User: The target is a DNA-binding protein from Streptococcus. What site does this 94-residue minibinder address?

Target sequence: MLNIDKARKEKGVAIVDMADYLGVRAQTVSDKISGTYDFKFTEALALQQKFFPEYDLEYLFTKAVETA

Starting binder: SKAALNQASKDVIDAVKAGVTDKKKAAEYVRTFGVLANLLKGQPTVRRLFINDFTEVAGKNRAVFAKLPEDAASDKEPGKEAYKMVQDYLKANQ

Co-folded model of the target and the binder:
């Protein structure tokens, strides 16, 4: 699970809003957020600039530290 | 820098839409890739995603990228590294 999942929940950004902006299916974004597939660099930058400009790009697309 | 990332994203998007059939543009693309990949060494996740996008473009435009001479990218280490990444990717994916 990538940190962008935490960031989007903090800001109230729905997965469908991100998917619509990227022009892909919501399931595609969900699979990428879970870590199953990589985001494209162009997608990662677009999401950061549109929805998460206050977050570091590296932070958003790094795996979340799981607490036990 | 933000401006460099935005230009790199635009370059990838443009290359995907139009393709890369011009040797001079392909060499410029590899040079730009080398500079940015070096600048991103402190951001390993972003760097990996950028490398993935860039090498995919080279694979989709194999006819021009496979034929680039080594000196087309640069004598400098970032360009040489980028050139090697491209050639290794093309070899592995043929």
């Amino acid at each position: 699970m990538l940190n962008i999942d935490k960031a989007r929940k903090e800001k109230g950004v729905a997965i469908v809003d991100m998917a619509d902006y990227l022009g892909v299916r919501a399931q595609t974004v969900s699979d990428k957020i879970s870590g199953t597939y990589d985001f494209k660099f162009t997608e990662a930058l677009a999401l950061q600039q549109k929805f998460f400009p206050e977050y570091d790009l590296e932070y958003l697309f790094t795996k979340a530290v799981e607490t036990a | 820098s933000k401006a460099a990332l935005n230009q790199a994203s635009k370059d990838v998007i443009d290359a995907v839409k139009a393709g890369v059939t011009d040797k001079k543009k392909a060499a410029e693309y590899v040079r730009t890739f080398g500079v940015l990949a070096n600048l991103l060494k402190g951001q390993p996740t972003v760097r990996r995603l950028f490398i993935n996008d860039f090498t995919e473009v080279a694979g989709k435009n194999r006819a021009v990228f496979a034929k680039l001479p080594e000196d087309a990218a640069s004598d400098k280490e970032p360009g040489k590294e980028a050139y090697k990444m491209v050639q290794d990717y093309l070899k592995a994916n043929q």

Expert: The target site combines a hydrophobic patch of Phe41, Leu45, Leu57 and Phe61 with polar Asp38, Lys40, Thr42, Gln49, Glu58 and Thr62. The binder meets it mainly through its first and third helices. All structures and outcomes here are computational predictions, and none has been measured.

User: Take the best design so far as the parent sequence, with every replacement made in the binder. What happens with Leu5 to Ile and Gln43 to Met?

Expert: The variant ranks worse. Leu5, in the first helix, rests against target Phe41 and Leu45, whereas Ile makes no lasting contact. Met43, in a loop, lies against target Glu58 just as Gln does. Losing the leucine's hydrophobic packing may be the cost, although other contacts also rearrange.

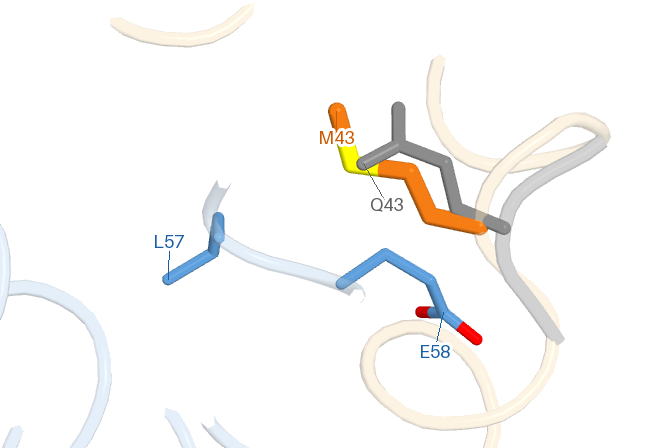
Gln43 to Met, with the old side chain gray, the new one orange, and target Leu57 and Glu58 blue. Dashes in these pictures mark polar contacts in a single prediction; only those that persist from model to model count as bonds in the text.

User: How about Val46 to Met with Asp53 to Gln?

Expert: These third-helix replacements are predicted to be tolerated, and the parent sequence stays. Met46 reaches target Ala44 and Phe61, while Gln53 keeps the hydrogen bonds to the target backbone and adds one to Thr42. Those gains may be offset by a lost hydrogen bond to target Thr62 and a lost salt bridge to target Lys40.

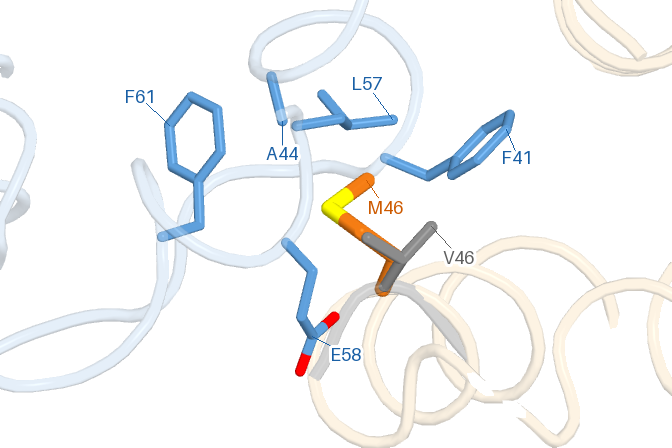
Val46 to Met among target Phe41, Ala44, Leu57, Glu58 and Phe61.

User: And Lys2 to Ser with Asp53 to Glu?

Expert: The modelled interface improves, and this becomes the parent sequence. Like Asp, Glu53 hydrogen-bonds to the backbone of target Phe41 and Thr42, but the longer side chain adds another bond to Thr42. Binder Glu56 loses its salt bridge to target Lys40. Position 2 has little contact either way, making Glu53 the likelier contributor, though it is not tested alone.

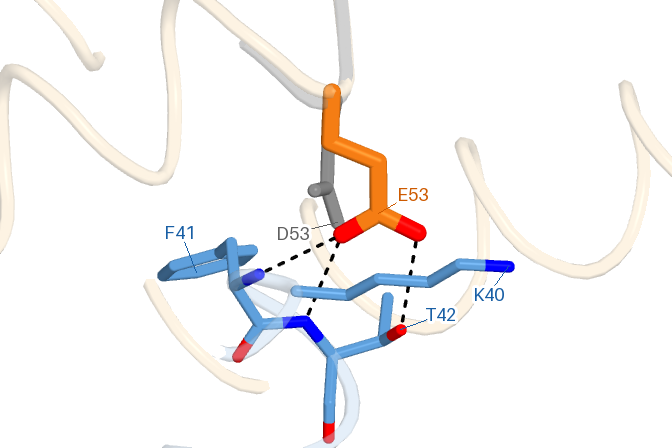
Asp53 to Glu beside target Lys40, Phe41 and Thr42.

User: What do Thr45 to His and Leu49 to Arg do?

Expert: They are predicted to be severely damaging, and the binder cannot be placed reliably. In the parent sequence, Thr45 hydrogen-bonds to target Glu58 and Thr62, and Leu49 lies against target Asp38 and Phe41. A bulky ring may not fit the threonine's place, and a charge may suit the aromatic surface poorly.

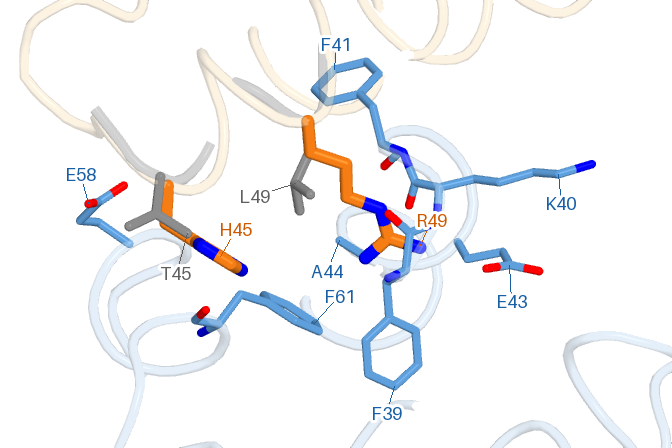
Thr45 to His and Leu49 to Arg, overlaid on the earlier pose near target Phe41, Glu58 and Phe61.

User: What about Gln43 to Asn and Val46 to Leu?

Expert: This variant is much less likely to bind, by the model. Asn43 still meets target Glu58, but Leu46 loses valine's contact with target Phe41 and its backbone hydrogen bond to Glu58. The binder shifts, and its Thr45 also stops bonding to that glutamate. The start of the third helix appears to be unseated, by either replacement or both.

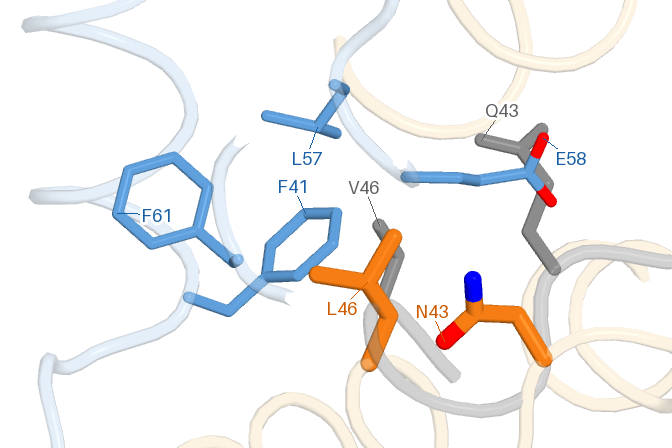
Val46 to Leu and Gln43 to Asn with target Phe41, Leu57, Glu58 and Phe61.

User: How does Leu36 to Ala with Leu49 to Glu fare?

Expert: It ranks far worse, with no dependable binding arrangement. Leu36, in the second helix, only grazes target Phe41, while Leu49 packs against both that ring and target Asp38. Glu would bring a negative charge beside an acid and a hydrophobic surface, a plausible mismatch, though shortening Leu36 could also matter.

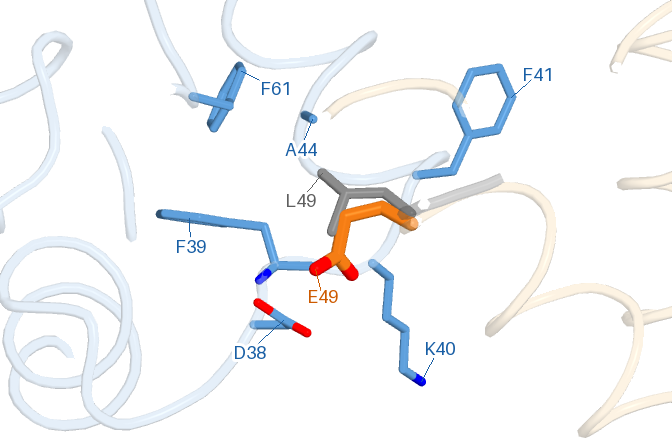
Leu49 to Glu, overlaid on the earlier pose near target Asp38, Phe39 and Phe41.

User: What follows from Leu5 to Val and Arg48 to Lys?

Expert: The modelled interface deteriorates. The shorter Val5 gives up target Phe41 and Leu45, and Lys48, in the third helix, fails to keep arginine's salt bridge to target Asp38. The binder also shifts, drawing its Val46 off target Phe41. Either replacement could be responsible.

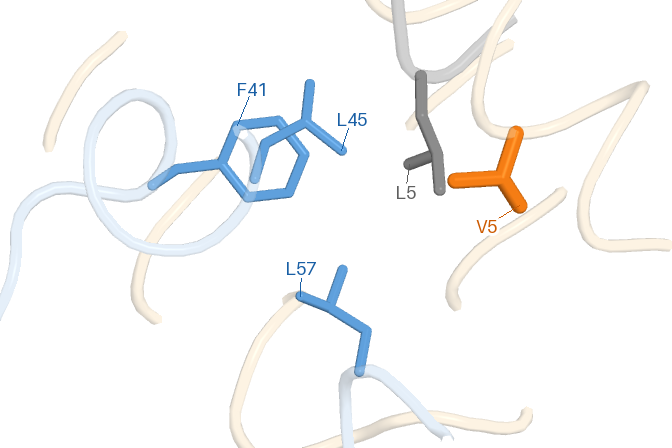
Leu5 to Val near target Phe41, Leu45 and Leu57.

User: And Pro44 to Leu with Leu49 to Phe?

Expert: The variant is predicted to bind far worse. Position 44, at the start of the third helix, trades packing against target Glu58 for a backbone hydrogen bond, and Phe49 adds target Phe39 and Phe61. However, binder Val46 loses its packing with target Phe41 and Glu58, and the bond to target Thr62 disappears. The added bulk or the missing proline may disturb the helix's fit.

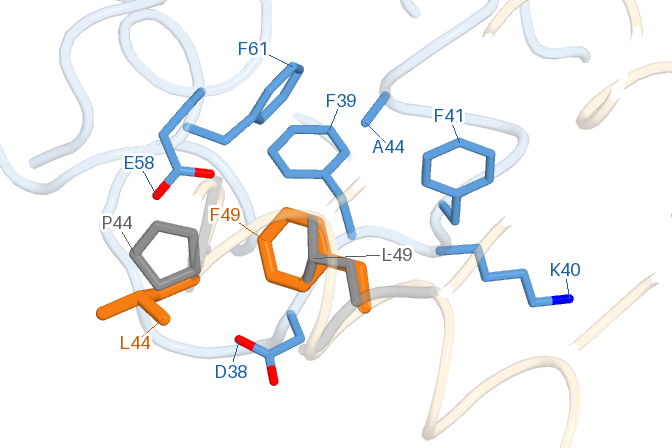
Leu49 to Phe and Pro44 to Leu with target Asp38, Phe39, Phe41, Glu58 and Phe61.

User: What about Ser9 to Ala and Lys76 to Ser?

Expert: The pair is predicted to be advantageous, and both enter the parent sequence. Ser9, in the first helix, only brushes target Phe41, Thr42 and Leu45, whereas Ala9 settles against Phe41. A methyl group plausibly suits that ring better than a hydroxyl. Loop position 76 has no persistent target contact in either form, but an indirect contribution remains possible.

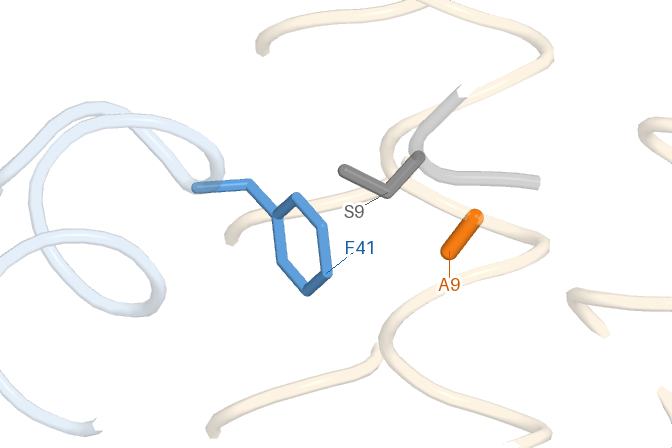
Ser9 to Ala beside target Phe41, with the old binder overlaid on the new pose.

User: How do Leu49 to Ile and Glu53 to Lys compare?

Expert: The modelled interface deteriorates sharply. Lys53 loses glutamate's hydrogen bonds to target Phe41 and Thr42 and puts a positive charge near target Lys40. Ile49 keeps target Phe41 but leaves Asp38. The charge reversal is the more obvious suspect, since lysine's charged amine cannot accept hydrogen bonds from backbone amides.

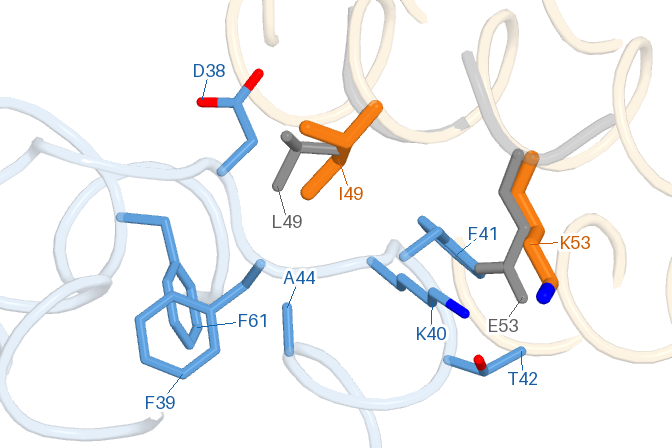
Glu53 to Lys and Leu49 to Ile with target Asp38, Lys40, Phe41 and Thr42.

User: What comes of Asn6 to Tyr and Ala8 to Arg?

Expert: The ranking is essentially unchanged, so neither is kept. In the first helix, Asn6 lies against target Leu45 and Leu57; Tyr adds Phe41, while position 8 stays out of the interface. Binder Gln7 loses its hydrogen bond to target Gln49, perhaps cancelling the extra packing.

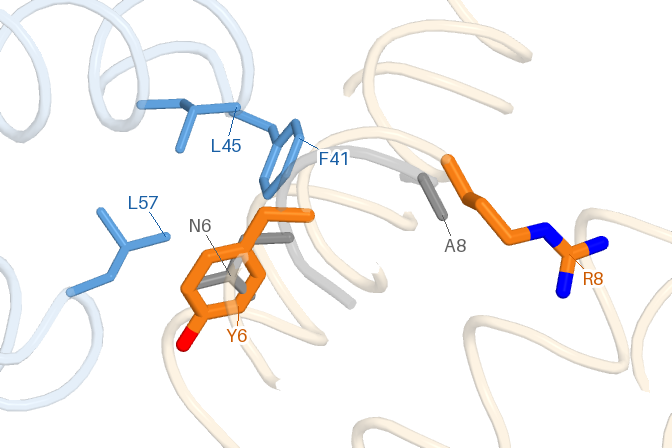
Asn6 to Tyr and Ala8 to Arg with target Phe41, Leu45 and Leu57.

User: And Lys10 to Leu with Val46 to Ala?

Expert: Together they are predicted to be tolerated, without displacing the parent sequence. Leu10, in the first helix, retains target Leu45 and adds Thr42. Ala46 sheds valine's packing against target Phe41, Leu57 and Glu58 but preserves the backbone hydrogen bond to Glu58. That bond may matter more than the packing, or Leu10 may compensate.

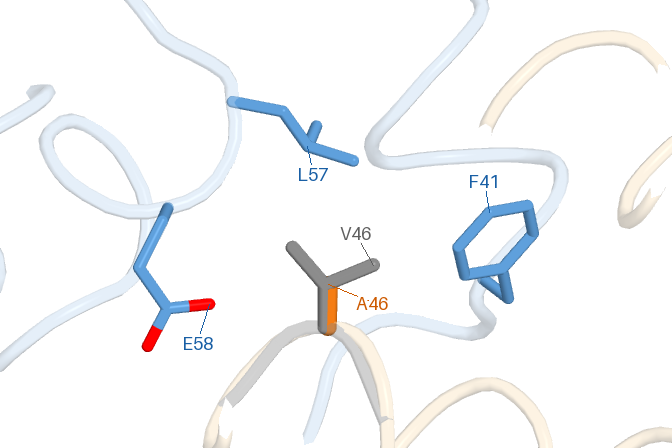
Val46 to Ala near target Phe41, Leu57 and Glu58.

User: What is the result of Asn6 to Ile and Glu53 to Trp?

Expert: By the model, binding becomes much less likely. Trp53 touches target Phe41 but makes none of glutamate's hydrogen bonds. Ile6 keeps target Leu57 and loses Leu45, and binder Gln7 no longer bonds to target Gln49. An aromatic ring seems a poor substitute for an acceptor at position 53, though the first-helix losses may contribute.

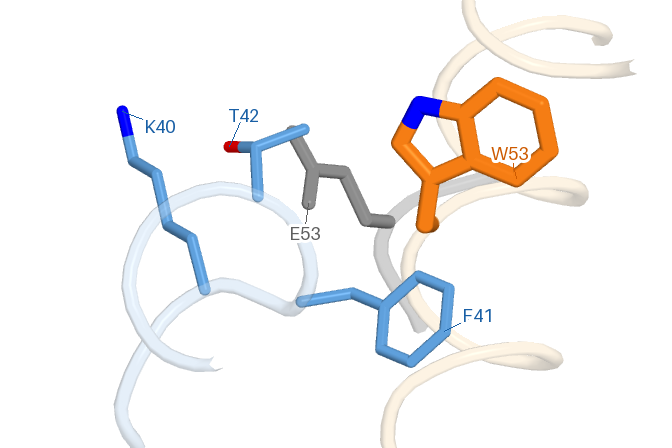
Glu53 to Trp beside target Lys40, Phe41 and Thr42.

User: How about Val46 to Ile and Asn52 to Ser?

Expert: This variant ranks level with the parent sequence, which stays. Ile46 preserves valine's contacts and extends to target Phe61, although binder Thr45 loses its bond to target Thr62. Asn52, in the third helix, only skims target Asp38, so Ser probably gives up little by losing that contact.

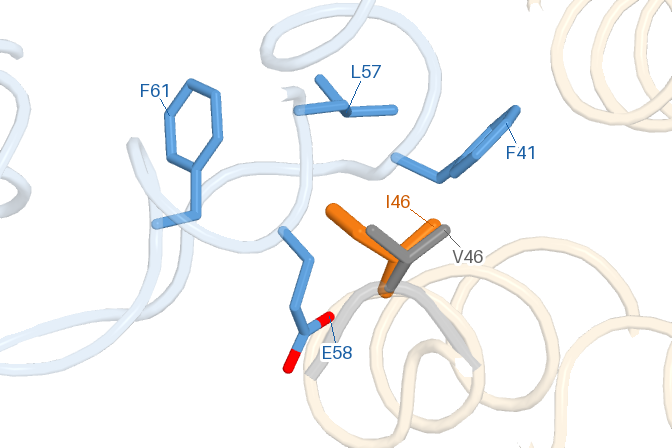
Val46 to Ile among target Phe41, Leu57, Glu58 and Phe61.

User: What happens with Gln7 to Lys and Ala9 to Glu?

Expert: Predicted binding is far worse. Lys7 drops the hydrogen bond to target Gln49, and Glu9 contacts target Leu45 instead of Phe41. Binder Asn6 and Lys10 lose packing too. A carboxylate on this hydrophobic patch may dislodge the first helix, but its effect cannot be separated from that of Lys7.

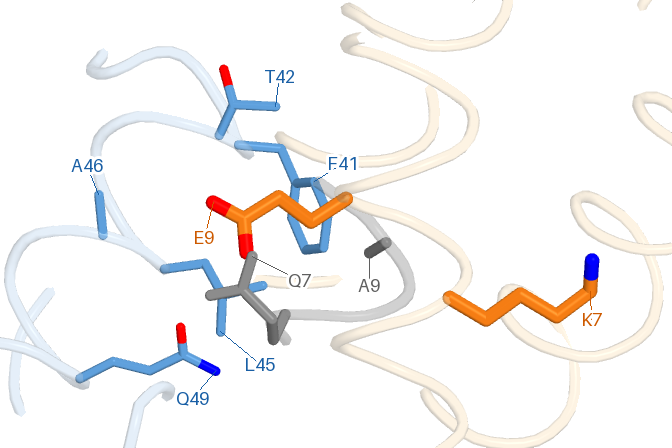
Ala9 to Glu and Gln7 to Lys near target Phe41, Leu45 and Gln49, with the old binder overlaid on the new pose.

User: And Val46 to Ile paired with Arg48 to Lys?

Expert: That combination ranks worse. Ile46 again adds target Phe61, but Lys48 hardly reaches target Asp38, and the salt bridge is gone. Since Ile46 is tolerated alongside Ser52, Lys48 is the likelier cause. Arginine's longer reach and forked guanidinium group may supply what positive charge alone does not.

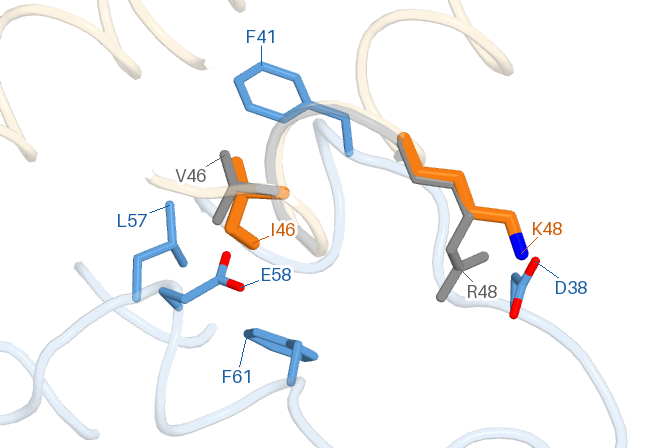
Val46 to Ile and Arg48 to Lys with target Asp38, Phe41, Leu57, Glu58 and Phe61.

User: What do Lys10 to Glu and Glu56 to Arg do?

Expert: Both charge reversals together are predicted to be tolerated, though they are not carried forward. Glu10 keeps target Leu45 and adds Thr42. In the third helix, Glu56 scarcely meets target Lys40, while Arg56 lies against it despite their like charges. The contacts do not explain why this brings no net penalty.

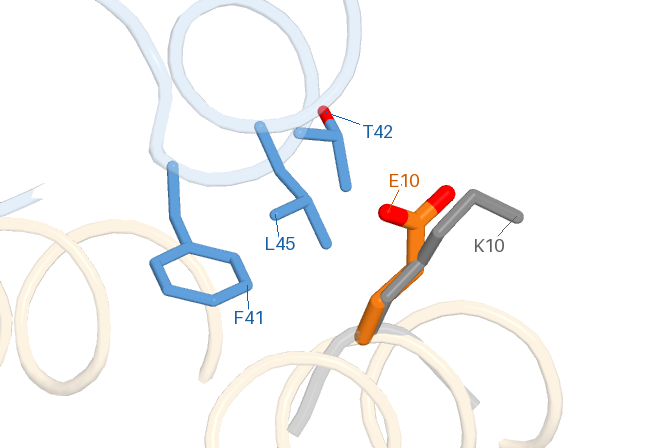
Lys10 to Glu near target Phe41, Thr42 and Leu45.

User: What about Leu49 to Phe with Glu53 to Asp?

Expert: The modelled interface deteriorates greatly. Phe49 spreads onto target Phe39, Ala44 and Phe61, but the shorter Asp53 keeps its bond to the target's Phe41 backbone while losing those to Thr42. First-helix contacts also rearrange. Asp53 does reach the target's Thr42 backbone in the starting design, so the bulky ring may be altering the fit.

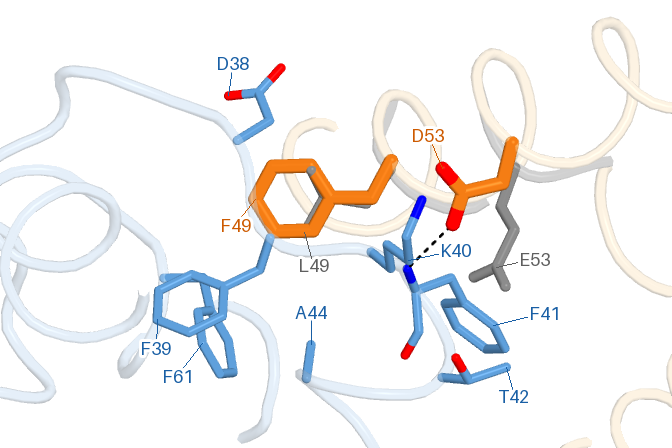
Leu49 to Phe and Glu53 to Asp with target Phe39, Lys40, Phe41, Thr42, Ala44 and Phe61.

User: And Lys10 to Phe with Glu56 to Arg?

Expert: The variant is predicted to bind about as well as the parent sequence, which is retained. Phe10 touches target Thr42 as well as Leu45, and Arg56 loses glutamate's faint contact with target Lys40. Extra hydrophobic surface at position 10 brings no evident benefit.

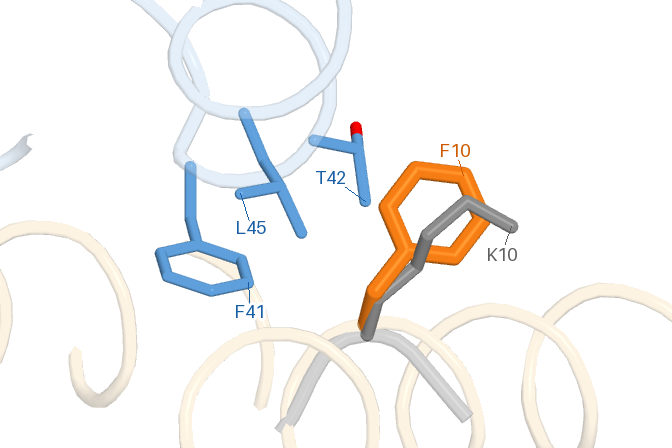
Lys10 to Phe near target Phe41, Thr42 and Leu45.

User: Which design is best overall?

Expert: The one carrying Lys2 to Ser, Ser9 to Ala, Asp53 to Glu and Lys76 to Ser. It ranks far better than the start, and its interface is predicted with confidence.

Final binder: SSAALNQAAKDVIDAVKAGVTDKKKAAEYVRTFGVLANLLKGQPTVRRLFINEFTEVAGKNRAVFAKLPEDAASDSEPGKEAYKMVQDYLKANQ

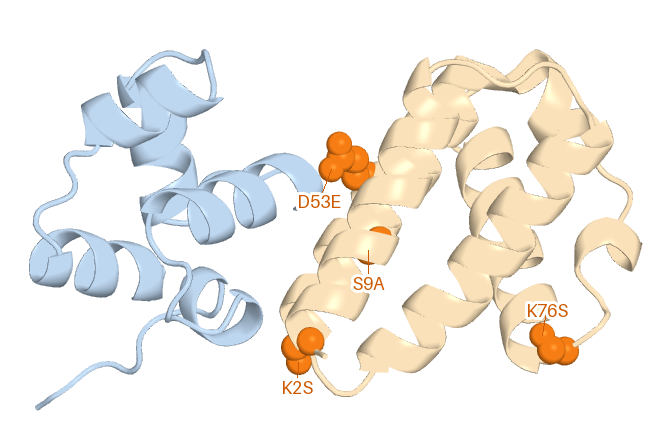
The final complex, with the target pale blue, the binder pale orange and side chains that differ from the start as orange spheres.

User: What does this target want from a binder?

Expert: The predictions favor compact hydrophobic packing around target Phe41, flanked by well-placed polar groups. Because replacements come in pairs, individual preferences are inferences.

Binder Ala9, Ile13, Val46, Leu49 and Phe50 surround that ring. Position 53 favors a long hydrogen-bond acceptor, Glu in the best design, for the backbone of target Phe41 and Thr42. Arg48 pairs with target Asp38, Gln7 bonds to target Gln49, and Thr45 and the backbone of position 46 hold target Glu58. Position 46 accommodates Ala, Ile or Met in variants that preserve this backbone bond, while binder positions 10 and 56 are permissive.

The predictions disfavor charge or aromatic bulk at position 49, Lys or Trp at 53, Lys at 48 and Glu at 9. Variants carrying Leu44, His45 or Leu46 at the start of the third helix also rank far worse. They favor preserving the polar anchors over enlarging side chains to touch more of the target.